The target was an ArsR family transcriptional regulator from Halobacteria.

Target sequence: MHQLDERILEHLADDGWASPGTMSRHFRFTASEDRIEERCEELRDAGLLAPIYRGASMYELTTLGYLYLAGELDADSLPRRTVG

Starting antibody Fv, with the heavy and light chains each numbered sequentially: VH: EVQLVESGGGLVQPGGSLRLSCAASGFYFKIINMNWVRQAPGKGLEWVGEIANKRSSYTTHYAESVKGRFTISRDDSKNSLYLQMNSLKTEDTAVYYCARDNWGFYNDRLINLELNPWGQGTTVTVSS VL: DIVMTQTPLSLSVTPGQPASISCKSSQSLVDSDGFNNLNWVLQKPGQSPQRLIYEASNRDSGVPDRFSGSGSGTDFTLKISRVEAEDVGVYYCMQYLSHPTFGQGTKLEIK

This is the structural model for those sequences.
């Protein structure tokens, strides 16, 4: 879990849904859009956020993501998705 | 780990004021509703009030016994909850706990389970 | 306010024997999703309260299986199948359908 990952999760918890593009322009972030997108893909694969619909560029926080922010999950026990 | 630590208790005369603090760590405080609960010496637990998270506009609610005299506030940037107690009475003598809302899963929905964890408490004594 | 009534207010139990605590609410605690908004809380001597049971029957992590909760609507029961010395303290039922309210507490002692 990177520091940027937690900023992404906190942003989605505060503002609802966002794309990497809108996050990269938000004052909370200094990371590039490409970097944020990379972290969003990792967080999606871990089940902490999801696209608002299949193929969407905008993400929303999942119930697992809310539990992580509430301190009810250990970052080391988060699921990982495999490619394929 | 989720932790809550109260401070600011002490001895105060009837009619006086006191401000309690609760420091939170181990979770994203901004999204969690917070509560104060008290326990008079040798007595049971009594809910004092709550303050909602920012998304719910920090709405506050109070027990009738403290309404108009106590004010709950929070500072999300400091992960801190506060209880301002004015016009104190001897009946307000108690250990004061902060406690937060808790969540669980059912059918992929978050449901509110209330008041876990609790802090260690801070003692307020209102005496002449 | 939803009034919570516990019986008994005090129990003295021989180690190894069962204990049972009743909690009644002034109105149904069932929410729109069908869940009972009732927790059981234990305060051991000199300690802050800690939740034992949530949603009437679910044990919190680390709570021994000798503790069980049951009931629905307005009538709830906490049972300890075999009381141990470490179980001493005051047990509260707590509703959270509205702002939290507590029963008066049941003090459990070892005889």
């Amino acid at each position: 879990m990177h520091q940027l990952d937690e900023r992404i999760l906190e942003h989605l918890a505060d503002d609802g849904w966002a794309s990497p593009g809108t996050m990269s322009r938000h004052f909370r972030f200094t990371a590039s859009e490409d970097r944020i997108e990379e972290r969003c893909e990792e967080l999606r694969d871990a089940g902490l956020l999801a696209p608002i619909y299949r193929g969407a560029s905008m993400y929303e926080l999942t119930t697992l993501g809310y539990l992580y922010l509430a301190g009810e999950l250990d970052a080391d026990s988060l699921p990982r998705r495999t490619v394929g | 780990e989720v932790q809550l630590v109260e401070s600011g208790g002490g001895l105060v005369q009837p009619g006086g004021s006191l401000r309690l603090s609760c420091a939170a760590s181990g979770f994203y405080f901004k999204i969690i509703n917070m509560n104060w609960v008290r326990q008079a010496p040798g007595k049971g637990l009594e809910w004092v009030g709550e303050i909602a998270n920012k998304r719910s506009s920090y709405t506050t609610h109070y027990a009738e016994s403290v309404k108009g005299r106590f004010t709950i506030s929070r500072d999300d940037s400091k992960n801190s909850l506060y209880l301002q107690m004015n016009s104190l009475k001897t009946e307000d003598t108690a250990v004061y706990y902060c406690a937060r809302d808790n969540w669980g899963f059912y059918n992929d929905r978050l449901i509110n389970l209330e008041l876990n964890p609790w802090g260690q408490g801070t003692t307020v004594t209102v005496s002449s | 306010d939803i009034v919570m009534t516990q019986t008994p207010l005090s129990l003295s139990v021989t180690p190894g024997q069962p204990a049972s605590i009743s909690c009644k609410s002034s109105q149904s605690l069932v929410d729109s999703d069908g869940f009972n908004n009732l927790n059981w809380v234990l305060q051991k001597p000199g300690q802050s309260p800690q939740r034992l049971i949530y949603e009437a029957s679910n044990r919190d992590s680390g709570v021994p299986d000798r503790f069980s909760g049951s009931g629905s609507g307005t009538d709830f029961t906490l049972k300890i199948s075999r009381v141990e010395a470490e179980d001493v303290g005051v047990y509260y039922c707590m509703q959270y359908l509205s702002h939290p309210t507590f029963g008066q507490g049941t003090k459990l002692e070892i005889k």

All structures and binding outcomes were predictions from modeled complexes, not measurements.

Mutating heavy tyrosine 28 to arginine, in CDR-H1, made predicted binding weaker, so the starting design remained the incumbent. The tyrosine had rested against target Glu10, Asp14 and Leu69, hydrogen bonding to Asp14 and pairing its backbone with that of Leu69. The mutant could not be placed on the target reliably. A positive charge might seem suited to this acidic patch, but it apparently could not replace the fit of the ring and its hydroxyl.

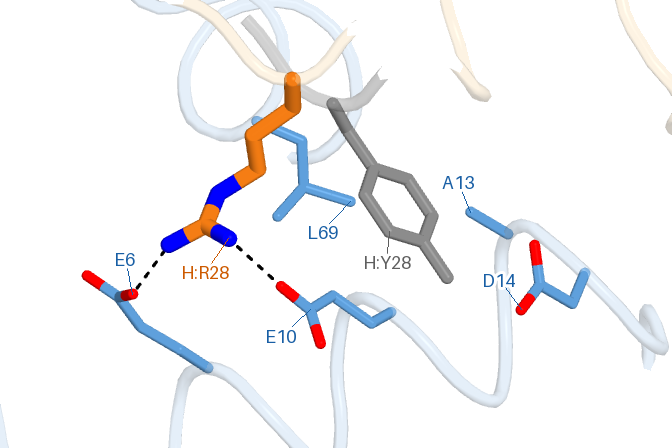
Heavy tyrosine 28 to arginine, with the old side chain in gray, the new one in orange, and target Glu6, Glu10, Ala13, Asp14 and Leu69 in blue. In every panel, a dashed line is a polar contact in that particular model; the text counts only contacts that most of the models share.

With heavy tryptophan 103 changed to leucine, in CDR-H3, modeled binding improved, and this mutant became the incumbent. The tryptophan had lain against target Tyr66, whereas the leucine only grazed target Leu67, Ala70, Glu72 and Pro79. Further along the loop, the backbone of heavy Asp108 gained a hydrogen bond to target Thr63. A smaller side chain that was still hydrophobic may have let the loop settle more comfortably.

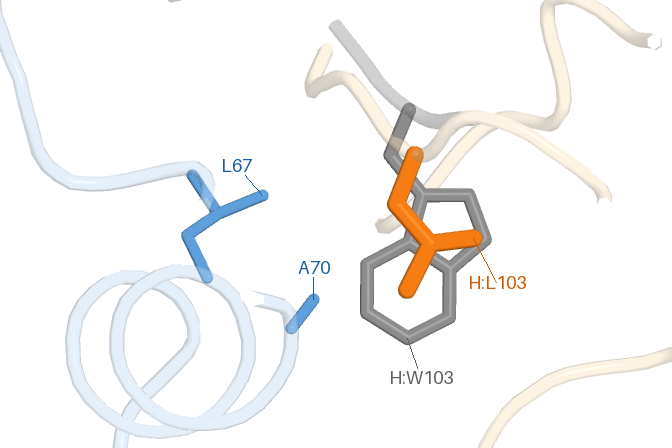
Heavy tryptophan 103 to leucine near target Leu67 and Ala70, with the old binder laid onto the new pose.

The heavy phenylalanine 105 to methionine mutant outperformed the incumbent in predicted binding and replaced it. At this CDR-H3 position, phenylalanine had touched target Thr63 and Leu67. Methionine kept those contacts and also reached target Leu64. Its flexible, nonpolar chain probably followed the surface of the helix more closely than a rigid ring could.

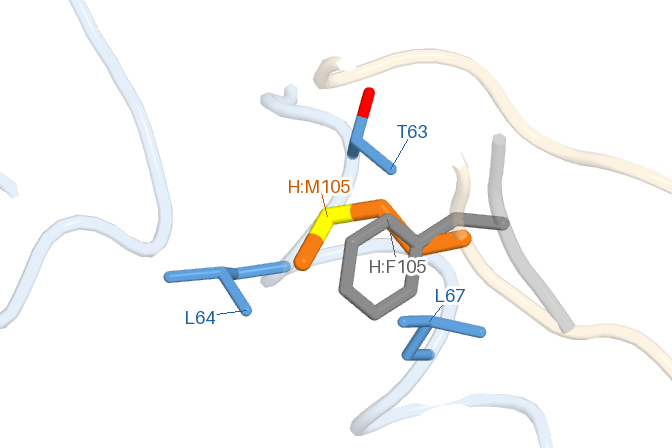
Heavy phenylalanine 105 to methionine, with target Thr63, Leu64 and Leu67.

With heavy leucine 103 mutated to arginine, computed binding was impaired, and the leucine stayed. Its light contacts gave way to an arginine with no lasting partner, and the binder shifted. Heavy Val2, Ile31 and Asp108 picked up contacts with target Gly71, Ala13 and Thr63, respectively. However, heavy Ile31 left target Ala70, heavy Met105 left target Thr63, and heavy Asn102 lost its hydrogen bond to target Glu72. Taken with the tryptophan result, this suggested a preference for a medium-sized nonpolar residue.

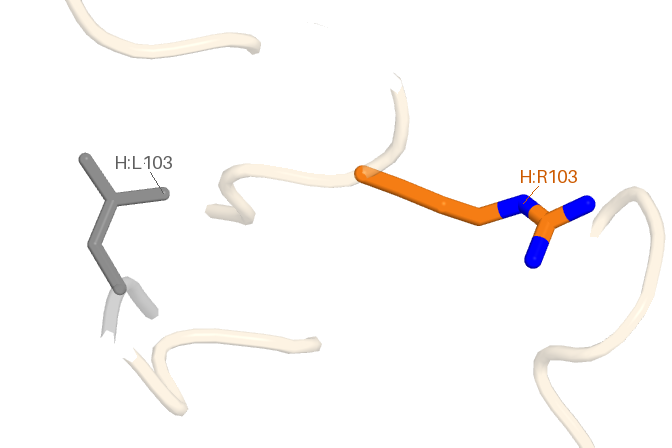
Heavy leucine 103 to arginine, with the old binder laid onto the new pose.

Combining heavy arginine 100 to serine with heavy arginine 109 to tyrosine, both in CDR-H3, was expected to lower affinity sharply, and neither mutation was kept. Heavy Arg100 had formed a salt bridge with target Glu72 and a hydrogen bond to the backbone of target Ala70, while heavy Arg109 had only brushed target Thr63. No dependable complex emerged for the mutant. Serine has neither the charge nor the reach of arginine, making position 100 the likelier cause, although the mutations were not tested separately.

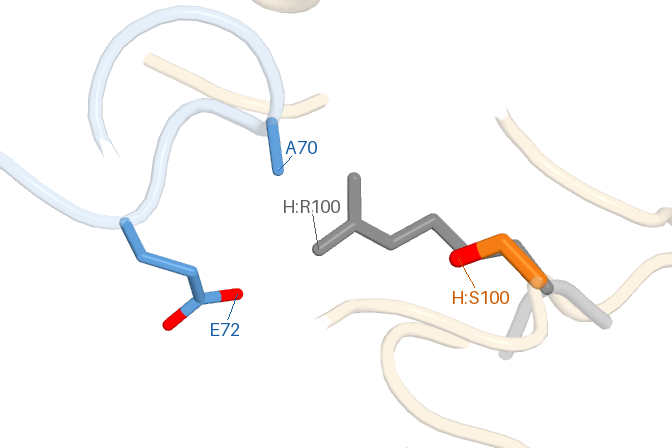
Heavy arginine 100 to serine, with target Ala70 and Glu72.

Binding was evaluated for heavy tyrosine 28 to histidine together with heavy aspartate 108 to isoleucine, a pair that hurt it badly in the prediction. The incumbent stood. In it, heavy Tyr28 held target Glu10, Asp14 and Leu69, and heavy Asp108 in CDR-H3 bonded to target Thr63 through its backbone. The mutant's placement was too uncertain for its contacts to be read. A shorter ring in CDR-H1, a branched hydrophobic residue reshaping CDR-H3, or both could have been responsible.

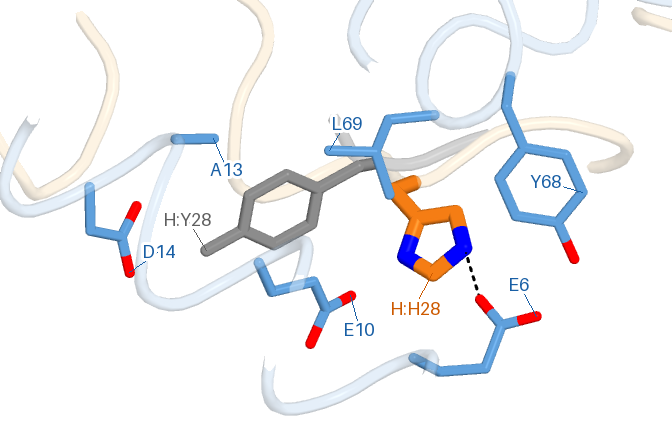
Heavy tyrosine 28 to histidine, with target Glu6, Glu10, Ala13, Asp14, Tyr68 and Leu69.

Mutating heavy tyrosine 28 to tryptophan and heavy leucine 110 to glutamine made predicted binding much weaker, and the pair was dropped. Tryptophan kept the tyrosine's packing and backbone bond and added target Ala13, but lacked the hydrogen bond to target Asp14. In CDR-H3, the leucine had covered target Thr63, Tyr66 and Leu67, while glutamine held no stable contact. The binder moved, bringing heavy Val2 onto target Gly71 and heavy Leu103 and Tyr106 onto target Tyr66. Heavy Ile31, Asn102 and Met105 lost their respective contacts with target Ala70, Glu72 and Thr63. Either mutation could have contributed to the decline.

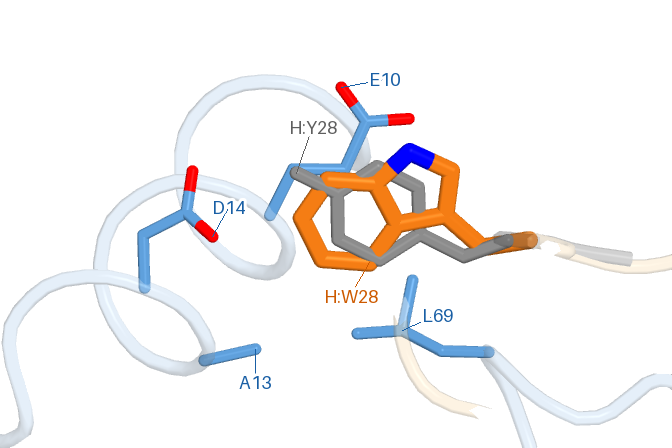
Heavy tyrosine 28 to tryptophan, with target Glu10, Ala13, Asp14 and Leu69.

With heavy tyrosine 28 to histidine on its own, modeled binding suffered greatly, and the incumbent was retained. Histidine still met target Glu10 and Leu69 and kept the backbone bond to the latter, but it neither touched nor hydrogen bonded to target Asp14. It was probably too short to reach the carboxylate as tyrosine had. This mutation alone could therefore have accounted for the earlier result with heavy Ile108, whose own effect remained unknown.

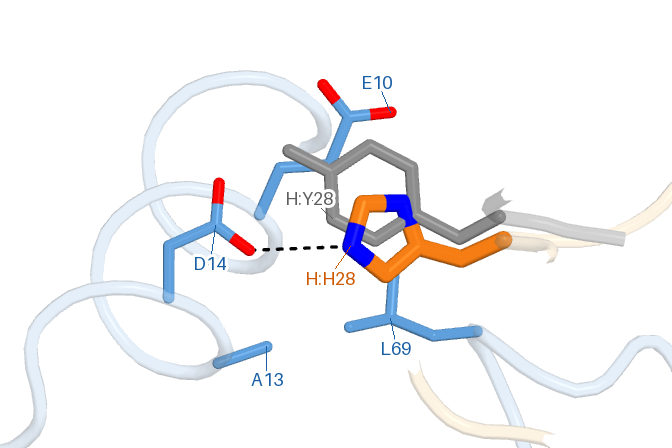
Heavy tyrosine 28 to histidine, with target Glu10, Ala13, Asp14 and Leu69.

The heavy aspartate 101 to proline mutant was predicted to bind better than the incumbent and took its place. This CDR-H3 aspartate had no regular contact with the target, and proline only skimmed target Glu72. The clearer change was at nearby heavy Leu103, which now leaned on that glutamate and hydrogen bonded to it through the backbone. Proline restricts backbone motion and may have held the loop in a suitable shape. Removing a negative charge near the glutamate may also have helped.

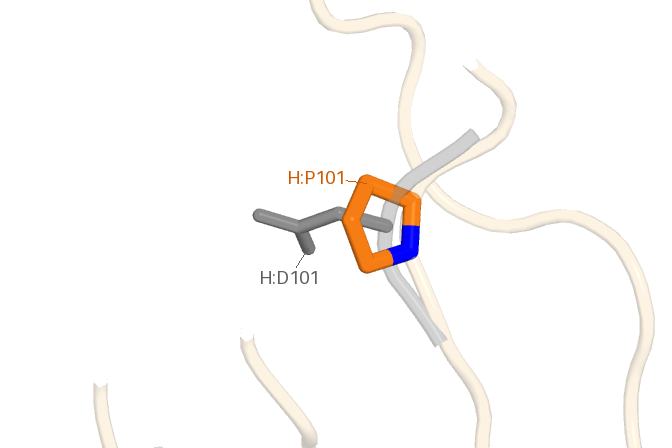
Heavy aspartate 101 to proline, with the old binder laid onto the new pose.

When heavy tyrosine 28 to histidine was applied to this new incumbent, computed binding was severely impaired, and the tyrosine was kept. Its contacts with target Glu10, Asp14 and Leu69 had been unchanged, and with histidine no trustworthy binding arrangement was found. The proline in CDR-H3 evidently had not relieved the dependence on this CDR-H1 residue.

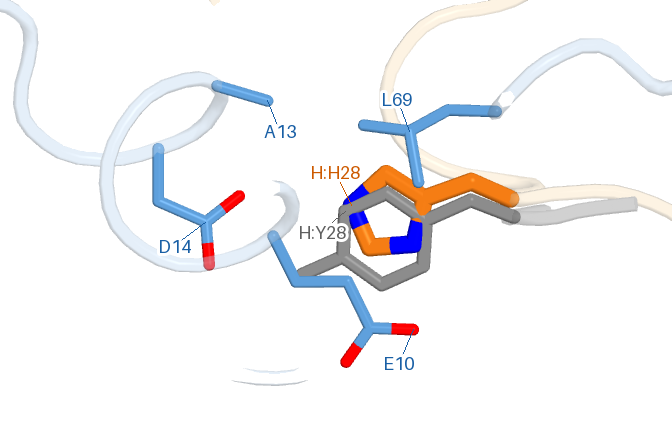
Heavy tyrosine 28 to histidine, beside target Glu10, Ala13, Asp14 and Leu69.

Heavy serine 56 to asparagine, in CDR-H2, was expected to leave affinity about the same and was not carried forward. Neither small polar residue engaged the target consistently. Contacts did appear elsewhere: a backbone hydrogen bond between heavy Met105 and target Thr82, packing of heavy Leu113 against target Arg81, and a salt bridge from light Glu55 to target Arg80. All lay near the target's C terminus, which may have been too mobile to add much.

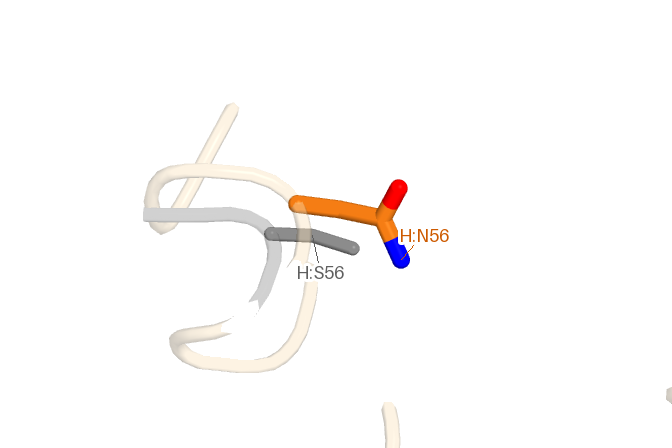
Close-up of heavy serine 56 to asparagine.

Binding was modeled for light serine 61 to glycine, in CDR-L2, which neither helped nor hurt appreciably. The incumbent was unchanged. The position had no persistent target contact with either residue, so removing the serine hydroxyl presumably cost the interface little.

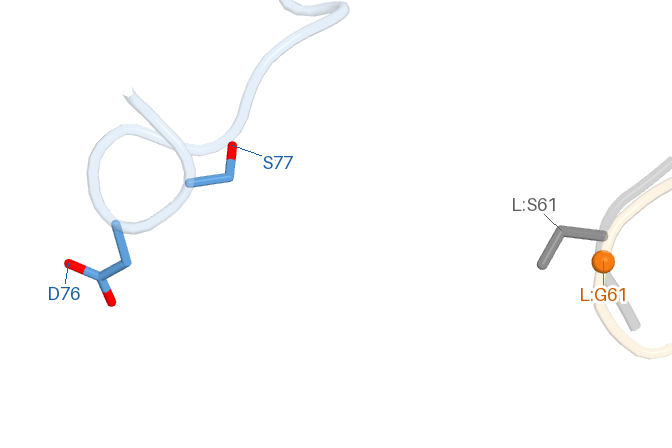
Light serine 61 to glycine, with target Asp76 and Ser77.

Mutating heavy asparagine 102 to glutamine and heavy isoleucine 111 to arginine, both in CDR-H3, made little difference to predicted binding, and the incumbent stayed. The asparagine had hydrogen bonded to target Glu72, whereas the longer glutamine simply lay against it. The isoleucine had touched target Arg81, but its replacement found no steady partner, and the binder shifted position. Either the original contacts mattered little or the changes offset each other.

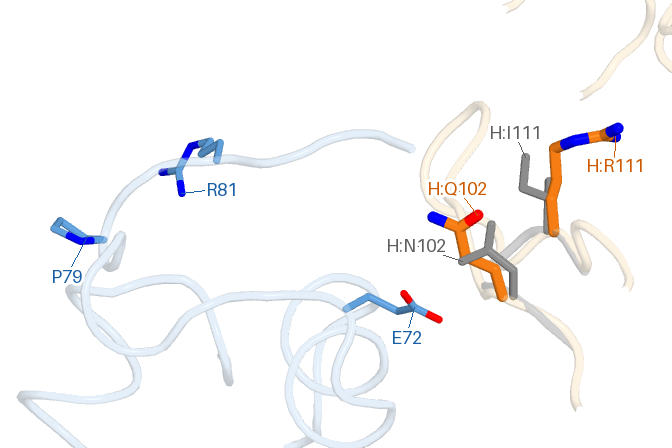
Heavy asparagine 102 to glutamine and heavy isoleucine 111 to arginine, with target Glu72, Pro79 and Arg81.

With heavy alanine 52 to lysine in CDR-H2 and heavy glutamate 114 to glycine in CDR-H3, modeled binding improved, and the double mutant became the incumbent. Neither position held a stable contact with the target before or after, so the contacts did not explain the gain. Both mutations shifted the binder toward positive charge, which might have suited a site containing target Glu10, Asp14 and Glu72. An effect on loop shape was also possible, and neither mutation could be credited alone.

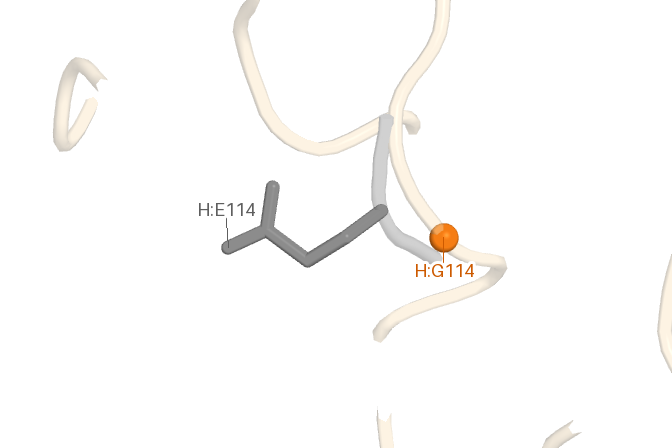
Close-up of heavy glutamate 114 to glycine.

The heavy arginine 55 to methionine mutant roughly matched the incumbent in predicted binding and was not adopted. The CDR-H2 arginine had donated a hydrogen bond to the backbone of target Ala13, and methionine made only glancing contact with that residue. The bond apparently contributed little, perhaps because water could satisfy the same groups about as well.

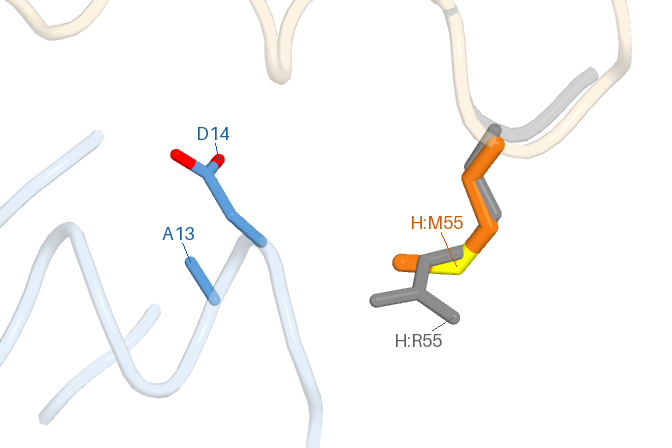
Heavy arginine 55 to methionine, with target Ala13 and Asp14.

With heavy isoleucine 32 mutated to tyrosine, in CDR-H1, computed binding was greatly impaired, so the isoleucine remained. It had sat against target Ala70, and the tyrosine mutant gave no convincing complex. Heavy Phe27, Ile31 and Arg100 also gathered around this small target residue, which probably left too little room for a large aromatic ring.

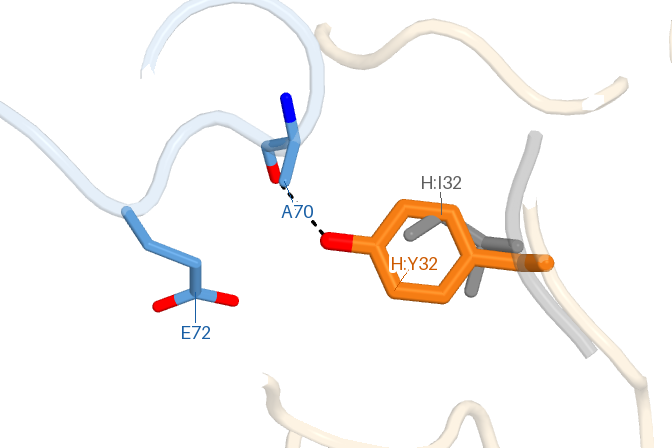
Heavy isoleucine 32 to tyrosine, with target Ala70 and Glu72.

Heavy leucine 110 to lysine was expected to leave affinity essentially intact, and the incumbent kept its leucine. That residue had spanned target Thr63, Tyr66 and Leu67, while lysine retained only Tyr66. Lysine's long hydrocarbon stem may have stood in for leucine against the ring, a contact that glutamine had not made in the earlier double mutant. Leucine itself therefore did not appear essential.

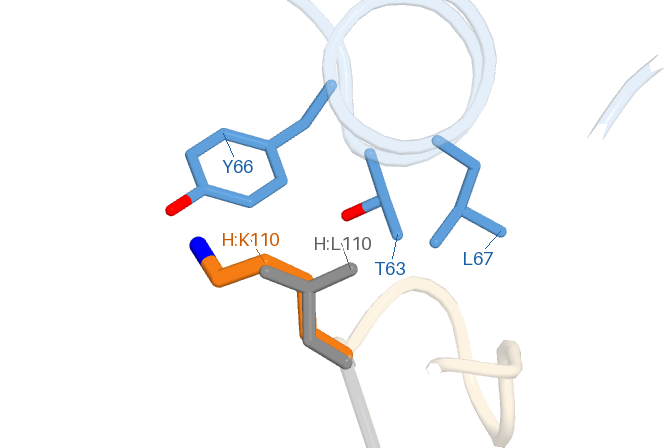
Heavy leucine 110 to lysine, with target Thr63, Tyr66 and Leu67.

Binding was computed for heavy isoleucine 111 to glutamate, which brought no clear benefit or harm, and the mutation was not kept. In this incumbent the isoleucine no longer had a lasting contact with the target. Glutamate formed none either, despite having a charge complementary to target Arg81. The position seemed peripheral to the interface.

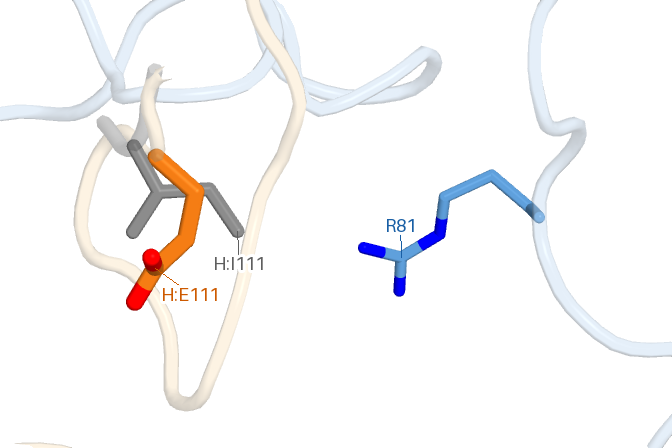
Heavy isoleucine 111 to glutamate, with target Arg81.

The best design carried five heavy-chain mutations: alanine 52 to lysine, aspartate 101 to proline, tryptophan 103 to leucine, phenylalanine 105 to methionine and glutamate 114 to glycine. It was predicted to bind far better than the starting design, and its interface was modeled with confidence.

Final sequence: VH: EVQLVESGGGLVQPGGSLRLSCAASGFYFKIINMNWVRQAPGKGLEWVGEIKNKRSSYTTHYAESVKGRFTISRDDSKNSLYLQMNSLKTEDTAVYYCARPNLGMYNDRLINLGLNPWGQGTTVTVSS VL: DIVMTQTPLSLSVTPGQPASISCKSSQSLVDSDGFNNLNWVLQKPGQSPQRLIYEASNRDSGVPDRFSGSGSGTDFTLKISRVEAEDVGVYYCMQYLSHPTFGQGTKLEIK

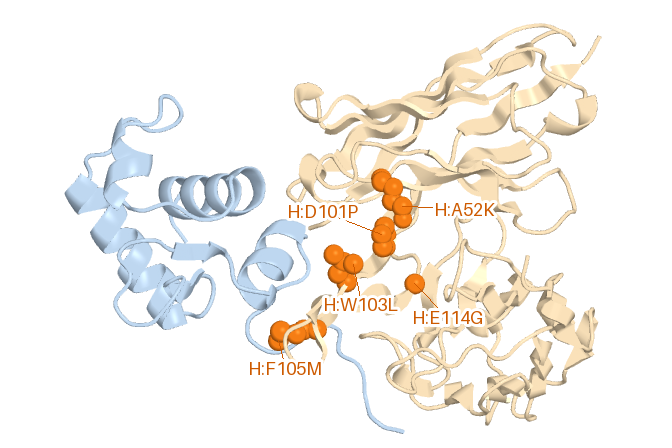
The whole final complex, with the target in pale blue, the binder in pale orange and the side chains that differ from the start as orange spheres.

Overall, the predictions favored a binder that used CDR-H1 and CDR-H3 to grip two helical stretches of the target, Glu10 to Asp14 and Thr63 to Ala70, along with the loop residues Gly71 and Glu72. Their clearest preference was for tyrosine at heavy 28, whose ring lay against target Glu10, Asp14 and Leu69 and which could hydrogen bond to Asp14. Heavy Lys30 added a salt bridge to the same aspartate. Around target Ala70, they favored a compact hydrophobic residue, isoleucine, at heavy 32. They probably also favored arginine at heavy 100, which linked the backbone of target Ala70 with target Glu72, though that evidence came from a double mutant.

Elsewhere in CDR-H3, the predictions favored proline at heavy 101 and medium-sized nonpolar side chains over aromatic ones at heavy 103 and 105. In the final complex, heavy Leu103 lay against target Tyr66 and heavy Met105 against target Thr63. Heavy 110 accepted leucine or lysine, both of which reached target Tyr66. Heavy Lys52 and Gly114 were favored as a pair despite having no steady target contact, while the substitutions tried at heavy 55, 56 and 111, at light 61, and at heavy 102 as part of a pair made little difference. The changes to avoid, according to the predictions, were replacing heavy Tyr28, putting a bulky ring at heavy 32, placing arginine at heavy 103 and, most likely, shortening heavy Arg100.